Researcher: This largely helical site sets lysines and tyrosines beside a strongly acidic stretch, so an antibody must accommodate both charges while finding nonpolar surface to cover. It belongs to a bacterial Pleckstrin homology domain-containing protein from unclassified Candidatus Epulonipiscium.

The target, possibly a single domain: MFGLFGNNDGVFLSRGDFKNAEVDNYISYEDGEFVCFLIKSPDEEHCFTNKGYYRLKGTDLDRYEFNRHKLEDVEFELAGRFDGDVEVKFIIGGDKINVDINKAQSEQAKDLYKILYKLSSVQNFEEDDYSDVFEQFLDN

The starting Fv: VH: EVQLQQSGAELARPGASVKLSCKASGYTFTSFSMQWVKQRPGQGLEWIGAIYPSSGNARYIQNFKGKATLTADKSSSTAYMQLSSLASEDSAVYYCARIVALISSYSRDYWGQGTSVTVSS VL: DIVMTQSPASLSMAIGEKVTIRCITSTDSLFNVNWYQQKPGEPPKLLISESGKLQPGVPSRFSSSGYGTDFVFTIENMLSEDVADYYCLQKLLWLGTFGGGTKLEIK

This is the structural model for those sequences.
């Protein structure tokens, strides 16, 4: 059974563990940039900051900026009737992204989905628009 | 603890201007937007707009463009709202608030105590 | 522009009864709304956030539900201390829209 060979579901890392992700070693953060979500999967890592989205596959880092790359078609899905994972899907800069997340962390997946959905509703982002979305992460 | 302390009651004549203040403490003033809300006597809550202390930019709902001017002073952690060309319908309580989208349990709402503005001839 | 319609505008309830307040937004949203209680001479108090979570110190008799454009606020077993005005708020980025409010009184 393929389930016995592993699980491709991503796991959200806690804030204290962000520096332990491989993707953190590849990112040169901008001044004022901070990590909001970091998801570690067997094959790739996904990092969302207040400025953009990074995807690491092996040693290949893709970077998208919310103010330069259109974010659209944000979806939240429960996959399958019996396997219990959840998916957050979106298009950024024309590229289709699918983040598979363990169902045990569906609440964190919904938080990510809501953030991306709010971001997708804004054309031509400005600094203040980012503040409106990301200031909630500054109260913890 | 986070506090928003608003200036005292204002009595003004029609056509005058008033400037209300909202002093923030207990958090990094430049890290959050601040909202302003109007409430006429016996009426509901009405959204005015928001100020972004970091950039100094403000945004207004259409009904308040030209009526309200929002500013912020980073050095004193104080936000201001000036109301111009006062008329009787501007008689209200005005609140400053820090209203954050609460996707999780990480953030909270904070409101000033309100400033009463009375416009009388 | 978002239009928020809140009903009823006023409501008289007996102690122990269930209170239901409804807000309908003109914009389909995947998010809930914020619910506020306001007593005379006081600023609004957030009871239930967009996350659906009760704020600290808010009794469990308060709850909310909703999806899309239709949102419901409920008080189970009304108490005299629940006499207040109630408002919903939907906030999208900098832009907020309050419902018209509901005045809750004891019958």
């Amino acid at each position: 059974m393929f389930g016995l060979f592993g699980n491709n579901d991503g796991v959200f890392l806690s804030r204290g563990d962000f520096k332990n992700a491989e993707v953190d070693n590849y990112i040169s953060y901008e001044d004022g940039e901070f990590v909001c979500f970091l998801i570690k999967s067997p094959d790739e890592e996904h990092c969302f900051t207040n400025k953009g989205y990074y995807r690491l596959k092996g040693t290949d880092l893709d970077r998208y900026e919310f103010n330069r790359h259109k974010l659209e078609d944000v979806e939240f899905e429960l996959a399958g009737r019996f396997d219990g994972d959840v998916e957050v899907k979106f298009i950024i800069g024309g590229d289709k992204i699918n983040v598979d997340i363990n169902k045990a962390q569906s609440e964190q997946a919904k938080d990510l989905y809501k953030i991306l959905y709010k971001l997708s509703s804004v054309q031509n982002f400005e600094e203040d628009d980012y503040s409106d979305v990301f200031e909630q992460f500054l109260d913890n | 603890e986070v506090q928003l302390q608003q200036s005292g009651a204002e009595l003004a004549r029609p056509g005058a201007s008033v400037k209300l203040s909202c002093k923030a403490s207990g958090y990094t003033f430049t890290s959050f937007s601040m909202q302003w809300v109007k409430q006429r006597p016996g009426q509901g809550l009405e959204w005015i707009g928001a100020i972004y202390p970091s950039s100094g930019n403000a945004r207004y709902i259409q009904n308040f463009k030209g009526k309200a001017t929002l500013t912020a002073d980073k050095s004193s952690s104080t936000a201001y709202m000036q109301l111009s060309s006062l008329a009787s319908e501007d008689s209200a309580v005005y609140y400053c608030a820090r209203i954050v989208a609460l996707i999780s349990s990480y953030s909270r709402d904070y409101w000033g105590q309100g400033t009463s503005v009375t416009v009388s001839s | 522009d978002i239009v928020m319609t809140q009903s009823p505008a006023s409501l008289s309830m007996a102690i122990g009864e269930k209170v239901t307040i409804r807000c309908i937004t003109s914009t389909d949203s995947l998010f809930n709304v914020n619910w506020y209680q306001q007593k005379p001479g006081e600023p609004p108090k957030l009871l239930i956030s967009e996350s659906g979570k009760l704020q600290p110190g808010v009794p469990s008799r308060f709850s909310s539900s909703g999806y899309g454009t239709d949102f419901v606020f409920t008080i189970e077993n009304m108490l005299s201390e629940d006499v207040a005005d109630y408002y919903c708020l939907q906030k999208l980025l900098w832009l907020g829209t309050f419902g018209g409010g509901t005045k809750l009184e004891i019958k």

Modeller: Every structure and binding outcome here is computed, and none is measured. Numbering is sequential along each chain. H: and L: mark the antibody's heavy and light chains, and unprefixed residues are the target's. Each mutant is compared with the template, the best design so far.

Researcher: Tell me plainly whether H:F32S/H:Y106F/L:L30V helps or harms binding.

Modeller: It is predicted to harm it badly. In the first loops of their chains, H:Phe32 lies against Glu135 and Asp139, and L:Leu30 against Tyr117; H:Tyr106 has no stable partner. Both contacting side chains shrink, but without a reliable model of the complex, neither can be blamed.

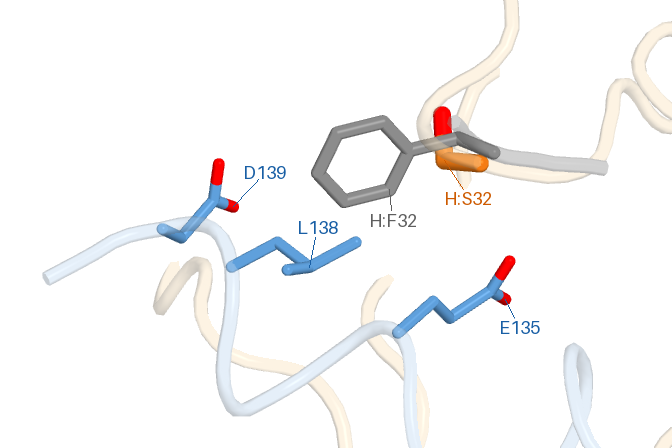
H:F32S overlaid on the template pose near Glu135, Leu138 and Asp139, with old side chains gray, new ones orange and target residues blue. Only one of the repeated predictions is pictured each time, with dashes for its possible hydrogen bonds; the discussion ignores those that don't recur across predictions.

Researcher: Summarise the binding consequence of H:I103G/L:L93K/L:W94R.

Modeller: Greatly reduced predicted binding, with no dependable pose. Three CDR3 residues lose nonpolar bulk: H:Ile103 against Lys114, L:Leu93 against Val122, and L:Trp94, which rests on Asp132 and hydrogen-bonds to it through the backbone.

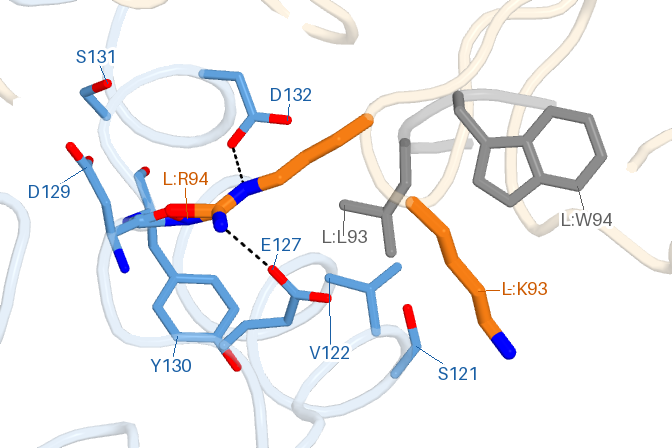
L:W94R and L:L93K near Val122, Asp129 and Asp132.

Researcher: Does H:R59G/H:I103H/L:F31Y leave binding intact?

Modeller: No, predicted binding is severely impaired and placement is uncertain. H:Arg59 only grazes Asp128 and Asp129. The other mutations add polarity where H:Ile103 meets Lys114 and L:Phe31 meets Tyr117 and Lys118, possibly making burial costlier.

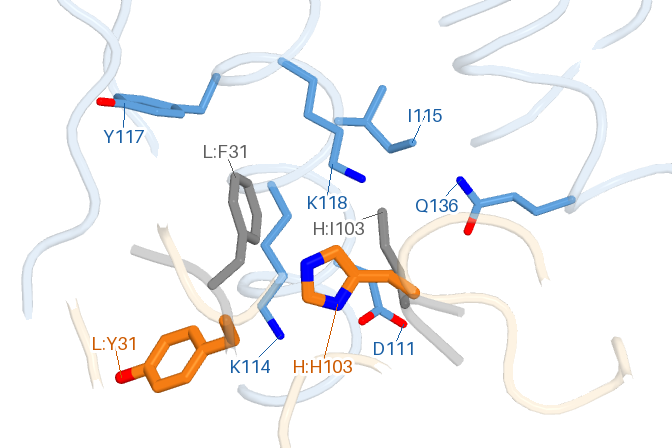
H:I103H and L:F31Y overlaid on the template pose near Lys114, Tyr117 and Lys118.

Researcher: Determine whether binding rises after H:I99V/H:S107I/L:W94R.

Modeller: No, it falls steeply in the prediction. H:Ile99 and H:Ser107 merely brush Glu135 and Gln136, while L:Trp94 contacts Asp132. Arginine should complement an aspartate, but no trustworthy pose emerges to explain the loss.

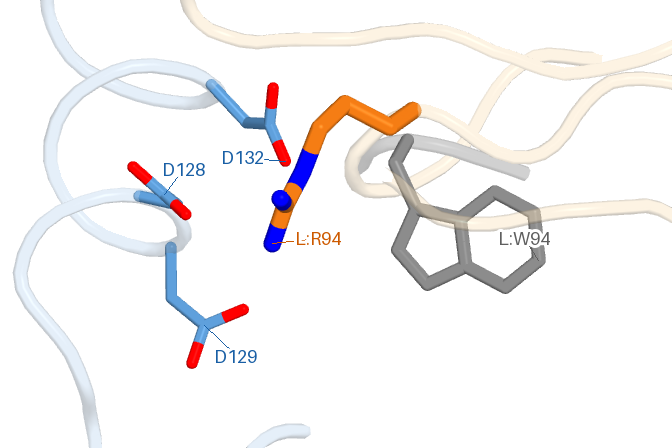
L:W94R overlaid on the template pose near Asp128, Asp129 and Asp132.

Researcher: Does H:R98W/H:I103H/L:L93A help or harm?

Modeller: It harms predicted binding greatly, leaving the complex unresolved. Tryptophan cannot reproduce the H:Arg98 salt bridge to Asp139, histidine alters the packing on Lys114, and alanine offers Val122 less surface. Any of these could contribute.

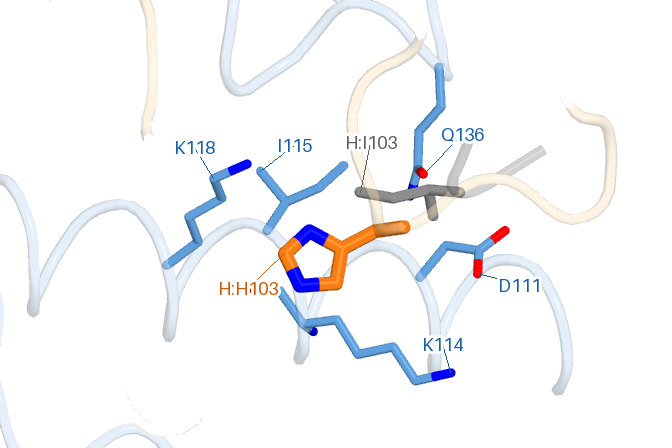
H:I103H near Asp111, Lys114, Ile115 and Gln136.

Researcher: What is the consequence of L:D28S/L:E50K?

Modeller: Much weaker predicted binding, without a settled pose. L:Asp28 has no consistent contact, whereas L:Glu50 in CDR-L2 forms a salt bridge with Lys118. Turning that attraction into repulsion is the likelier cause, though it is not isolated.

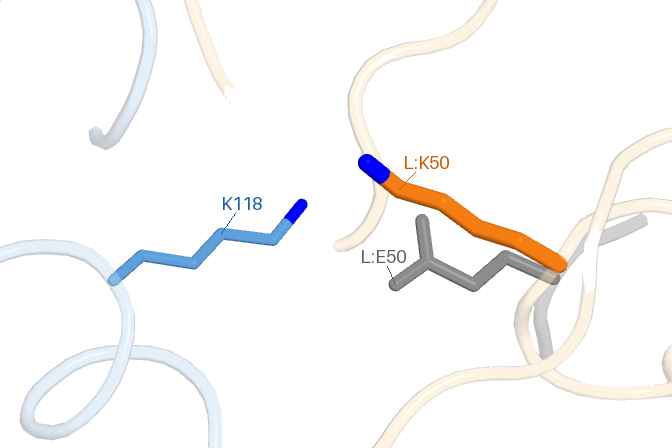
L:E50K overlaid on the template pose beside Lys118.

Researcher: Does H:L102F/L:W94R/L:L95P leave binding intact?

Modeller: Yes, and predicted binding improves, making this the template. H:Leu102 has no regular partner, but H:Phe102 packs against Lys114, Ile115 and Lys118, with a backbone hydrogen bond to Lys114. L:Arg94 replaces the tryptophan's contacts with salt bridges to Asp129 and Asp132. L:Pro95, like the leucine, makes no lasting contact.

The pose shifts: H:Ser54 reaches Glu127, H:Ile103 reaches Phe137 and L:Phe31 trades Lys118 for Tyr113, while the L:Glu50 bridge to Lys118 and L:Leu30 packing on Tyr117 disappear. Since L:W94R also appears in two much poorer mutants, its companions evidently matter.

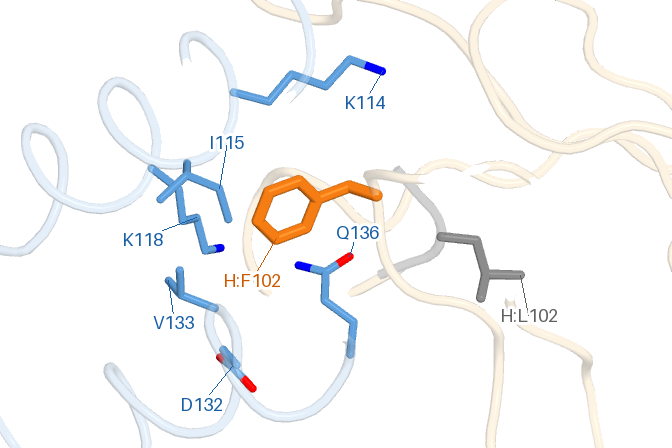
H:L102F near Lys114, Ile115, Lys118 and Gln136.

Researcher: Does binding rise after H:S104D/H:D109N/L:N32A?

Modeller: Yes, it is predicted to rise, and all three mutations join the template. The contacts do not explain why. H:Asp104 skims Asp111 as the serine does, H:109 stays without a steady partner, and L:Ala32 gains only a glancing contact with Lys114, which L:Phe31 leaves.

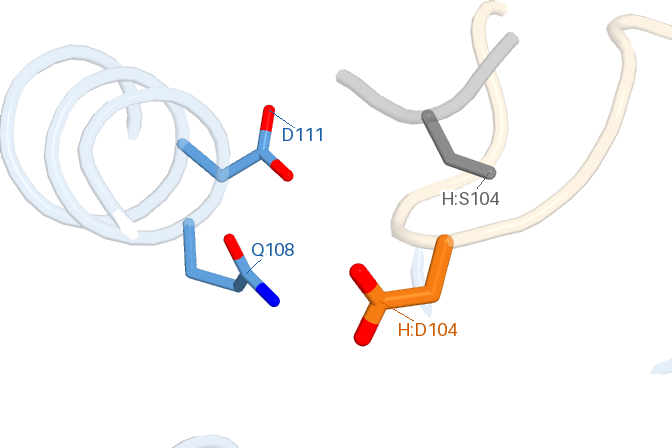
H:S104D near Gln108 and Asp111, with the previous binder overlaid on the new pose.

Researcher: Plainly, does H:S31V/L:L30W help or harm?

Modeller: It harms predicted binding. H:Val31 turns a faint contact with Leu138 into nonpolar packing. However, L:Leu30 in this template spans Tyr113, Lys114 and Tyr117, and tryptophan keeps only Tyr113. L:Phe31 also loses Phe76, and L:Leu93 loses Tyr117, suggesting that the large ring disturbs its neighbours.

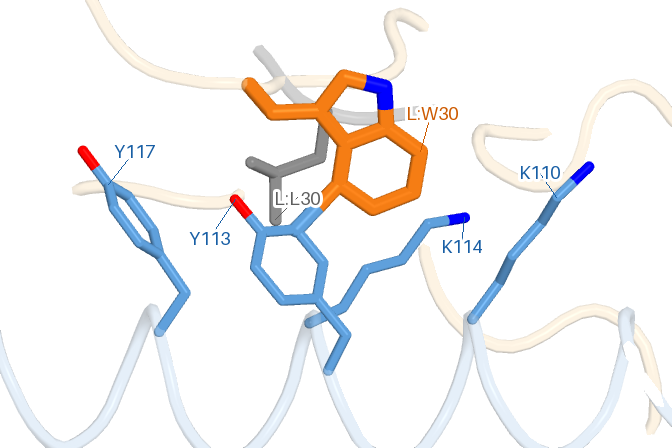
L:L30W near Lys110, Tyr113, Lys114 and Tyr117.

Researcher: Summarise the effect of H:R59K/H:R98L/L:F31D.

Modeller: Reduced predicted binding, despite new salt bridges from H:Lys59 to Glu126 and from L:Asp31 to Lys110 and Lys114. L:Phe31's packing on Phe76, Lys110 and Tyr113 goes, as does H:Arg98's hydrogen bond to the Asn140 backbone. L:Leu92 also loses contacts with Lys114 and Lys118. Exposed charge pairs may compensate poorly for these losses.

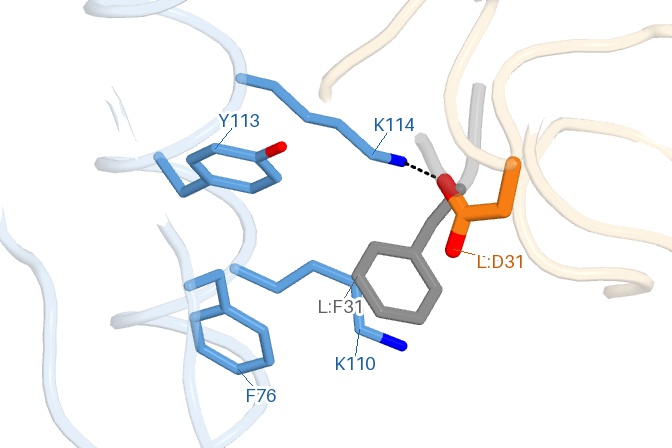
L:F31D near Phe76, Lys110, Tyr113 and Lys114.

Researcher: Is binding intact after H:I103L/H:R108I/L:D28F?

Modeller: No, it is heavily impaired in the prediction. H:Leu103 touches more residues, adding Lys114 and Ile115, but loses isoleucine's backbone-to-backbone hydrogen bond with Gln136. H:108 moves from Asn140 to Asp139, L:28 loses its marginal tyrosine contacts, and H:Asp104 approaches the like-charged Glu107. A change in CDR-H3 shape may be responsible.

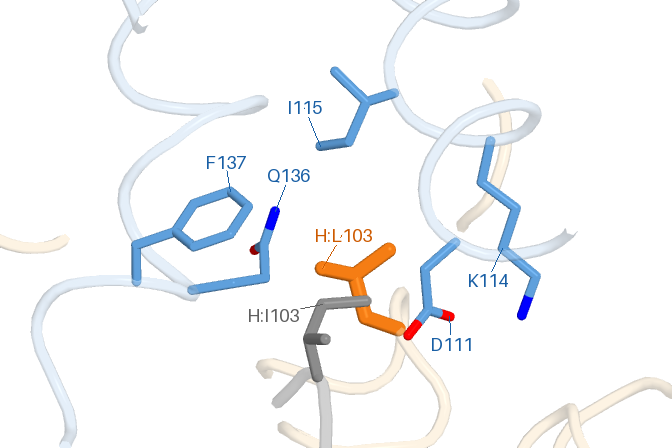
H:I103L near Asp111, Lys114, Ile115, Gln136 and Phe137, with the template overlaid on the new pose.

Researcher: Determine whether H:G26Q/H:F102L/L:S51E raises binding.

Modeller: No, predicted binding falls. H:Gln26 loses glycine's backbone hydrogen bond to Asn140. H:Phe102, which in this template lies on Gln136, Leu138 and Asn140, gives way to a leucine by Lys114, Ile115 and Lys118. L:Glu51 turns serine's weak contacts into a Lys114 salt bridge but sits near Glu107 and Asp111, where repulsion may offset it. L:Phe31 again loses Phe76.

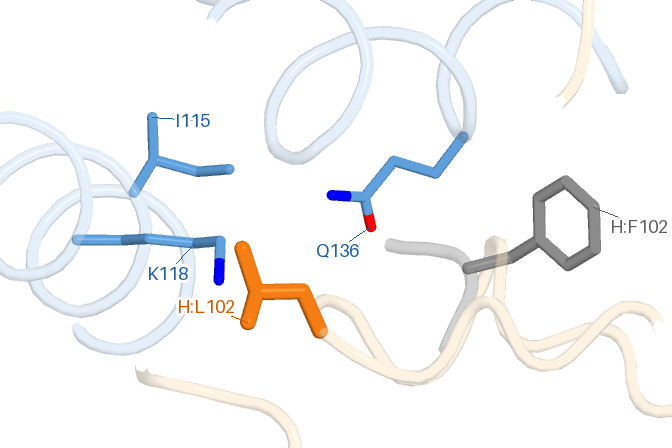
H:F102L near Ile115, Lys118 and Gln136, with the template overlaid on the new pose.

Researcher: Tell me whether H:S31V/H:F32G helps or harms.

Modeller: It helps predicted binding and becomes the template. H:Val31 covers Leu138, which serine hardly reaches. H:Gly32 gives up the ring's packing on Glu135 and Leu138 but makes a backbone hydrogen bond to Ser131. In CDR-H3, H:Ala101 gains one to Lys114, and H:Ile103 exchanges Gln136 and Phe137 for Glu107 and Lys110. Removing bulk may let the loops resettle, although neither mutation is seen alone.

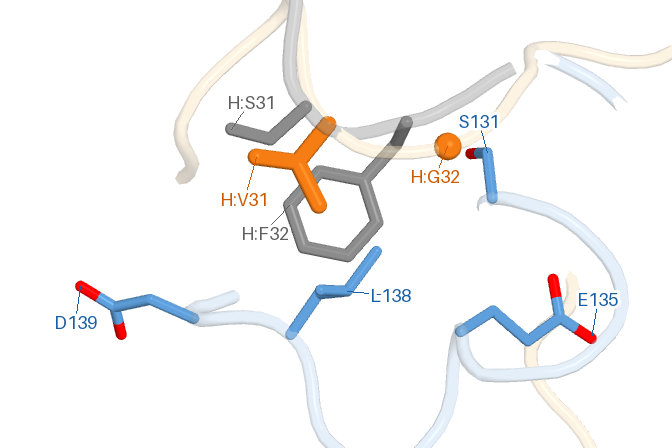
H:F32G and H:S31V near Ser131, Glu135, Leu138 and Asp139.

Researcher: Summarise what H:Y52D/H:F102V/L:L93R does to binding.

Modeller: Sharply reduced predicted binding, with no credible pose. H:Tyr52 rests on Asp128 and Asp132 and hydrogen-bonds to the latter, so aspartate there probably meets repulsion. The packing of H:Phe102 on Gln136 and L:Leu93 on Tyr117 is also at risk.

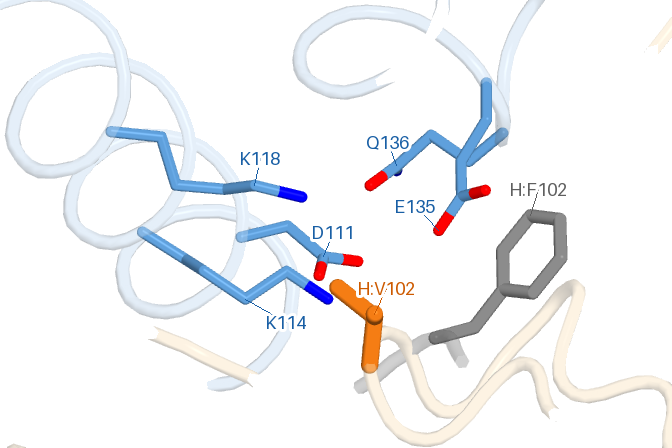
H:F102V overlaid on the template pose near Lys114, Glu135 and Gln136.

Researcher: Does H:S33E/H:R98P/L:S51N leave binding intact?

Modeller: No, predicted binding suffers greatly and the arrangement is uncertain. H:Ser33 just reaches Asp132, an unpromising neighbour for glutamate. Proline removes the H:Arg98 side chain, which hydrogen-bonds to Asn140, and constrains the base of CDR-H3. Asparagine may not preserve L:Ser51's hydrogen bond to Lys110.

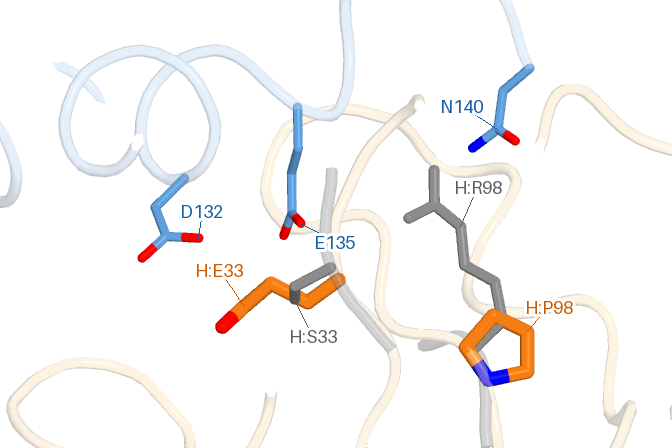
H:S33E and H:R98P overlaid on the template pose near Asp132, Glu135 and Asn140.

Researcher: Does binding rise with H:R98E/H:I99H/L:F31G?

Modeller: No, it is predicted to fall a long way, with no reliable docking. The Asn140 partner H:Arg98 reverses charge near an acidic tail, and glycine strips away the ring covering Phe76, Lys110 and Tyr113. Both seem likelier causes than replacing H:Ile99, which scarcely contacts Glu135.

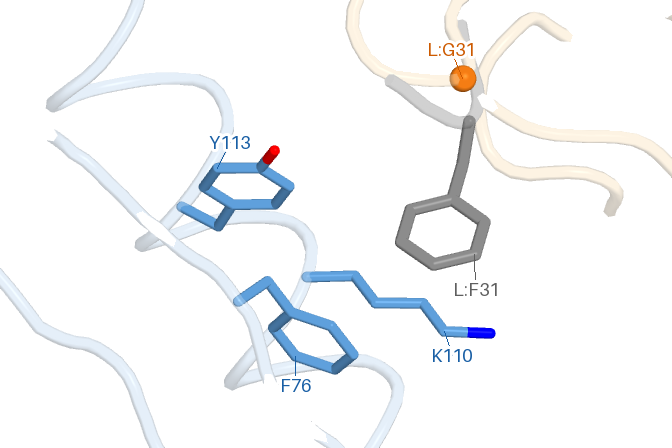
L:F31G overlaid on the template pose near Phe76, Lys110 and Tyr113.

Researcher: Does H:G32Q/H:F102K help or harm?

Modeller: Neither, really: predicted binding is about the same, and the template stays. H:Gln32 swaps the Ser131 hydrogen bond for one to the Glu135 backbone. H:Lys102 packs on Gln136 as phenylalanine does, and H:Asp104 is no longer close to Glu107. Neither glycine nor the ring appears indispensable.

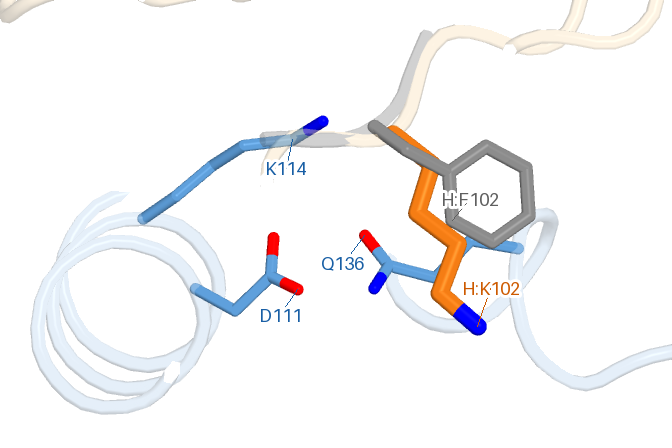
H:F102K near Asp111, Lys114 and Gln136.

Researcher: Which design is best overall?

Modeller: The template carrying H:S31V/H:F32G/H:L102F/H:S104D/H:D109N and L:N32A/L:W94R/L:L95P. Its interface is modelled confidently, and its predicted binding is far better than the starting Fv's.

Its sequence: VH: EVQLQQSGAELARPGASVKLSCKASGYTFTVGSMQWVKQRPGQGLEWIGAIYPSSGNARYIQNFKGKATLTADKSSSTAYMQLSSLASEDSAVYYCARIVAFIDSYSRNYWGQGTSVTVSS VL: DIVMTQSPASLSMAIGEKVTIRCITSTDSLFAVNWYQQKPGEPPKLLISESGKLQPGVPSRFSSSGYGTDFVFTIENMLSEDVADYYCLQKLLRPGTFGGGTKLEIK

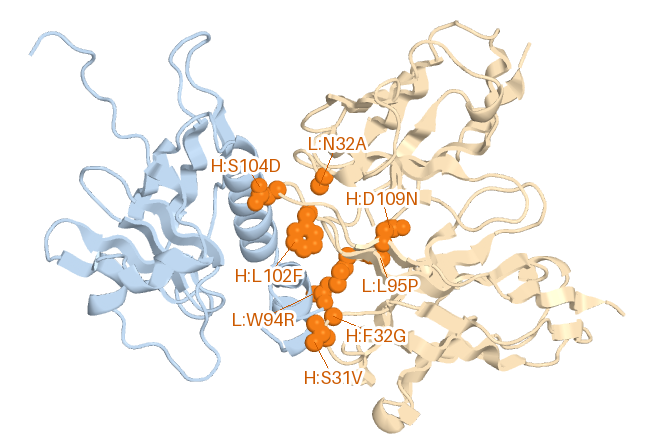
The final complex, with the target pale blue, the binder pale orange and side chains that differ from the start as orange spheres.

Researcher: What does this target want from a binder?

Modeller: The predictions favor nonpolar cover over Phe76, Tyr113 and Tyr117, supplied by L:Phe31 and the leucines at L:30, L:92 and L:93. They also favor H:Ile103 along Glu107, Lys110 and Asp111, a long or aromatic H:102 against Gln136, and H:Val31 on Leu138 beside glycine or glutamine at H:32.

The acidic stretch suits cations and hydrogen-bond donors: L:Arg94 for Asp129 and Asp132, L:Lys91 for Glu135, and H:Tyr52, H:Ser54, H:Ser55 and H:Asn57 around Glu127, Asp128 and Asp132. H:Arg98 holds Asn140, while L:Glu50 pairs with Lys114 and L:Lys53 with Glu107.

Every mutant replacing H:Arg98, H:Ile103, L:Phe31 or L:Leu93 fares worse, though always alongside other mutations, so no single effect is established. The predictions discourage oversized rings at L:30, trading aromatic packing for salt bridges at L:31, and acids at H:33, H:52 or L:51. Like charges are not always prohibitive, however: the best design keeps H:Asp104 close to Glu107 and Asp111.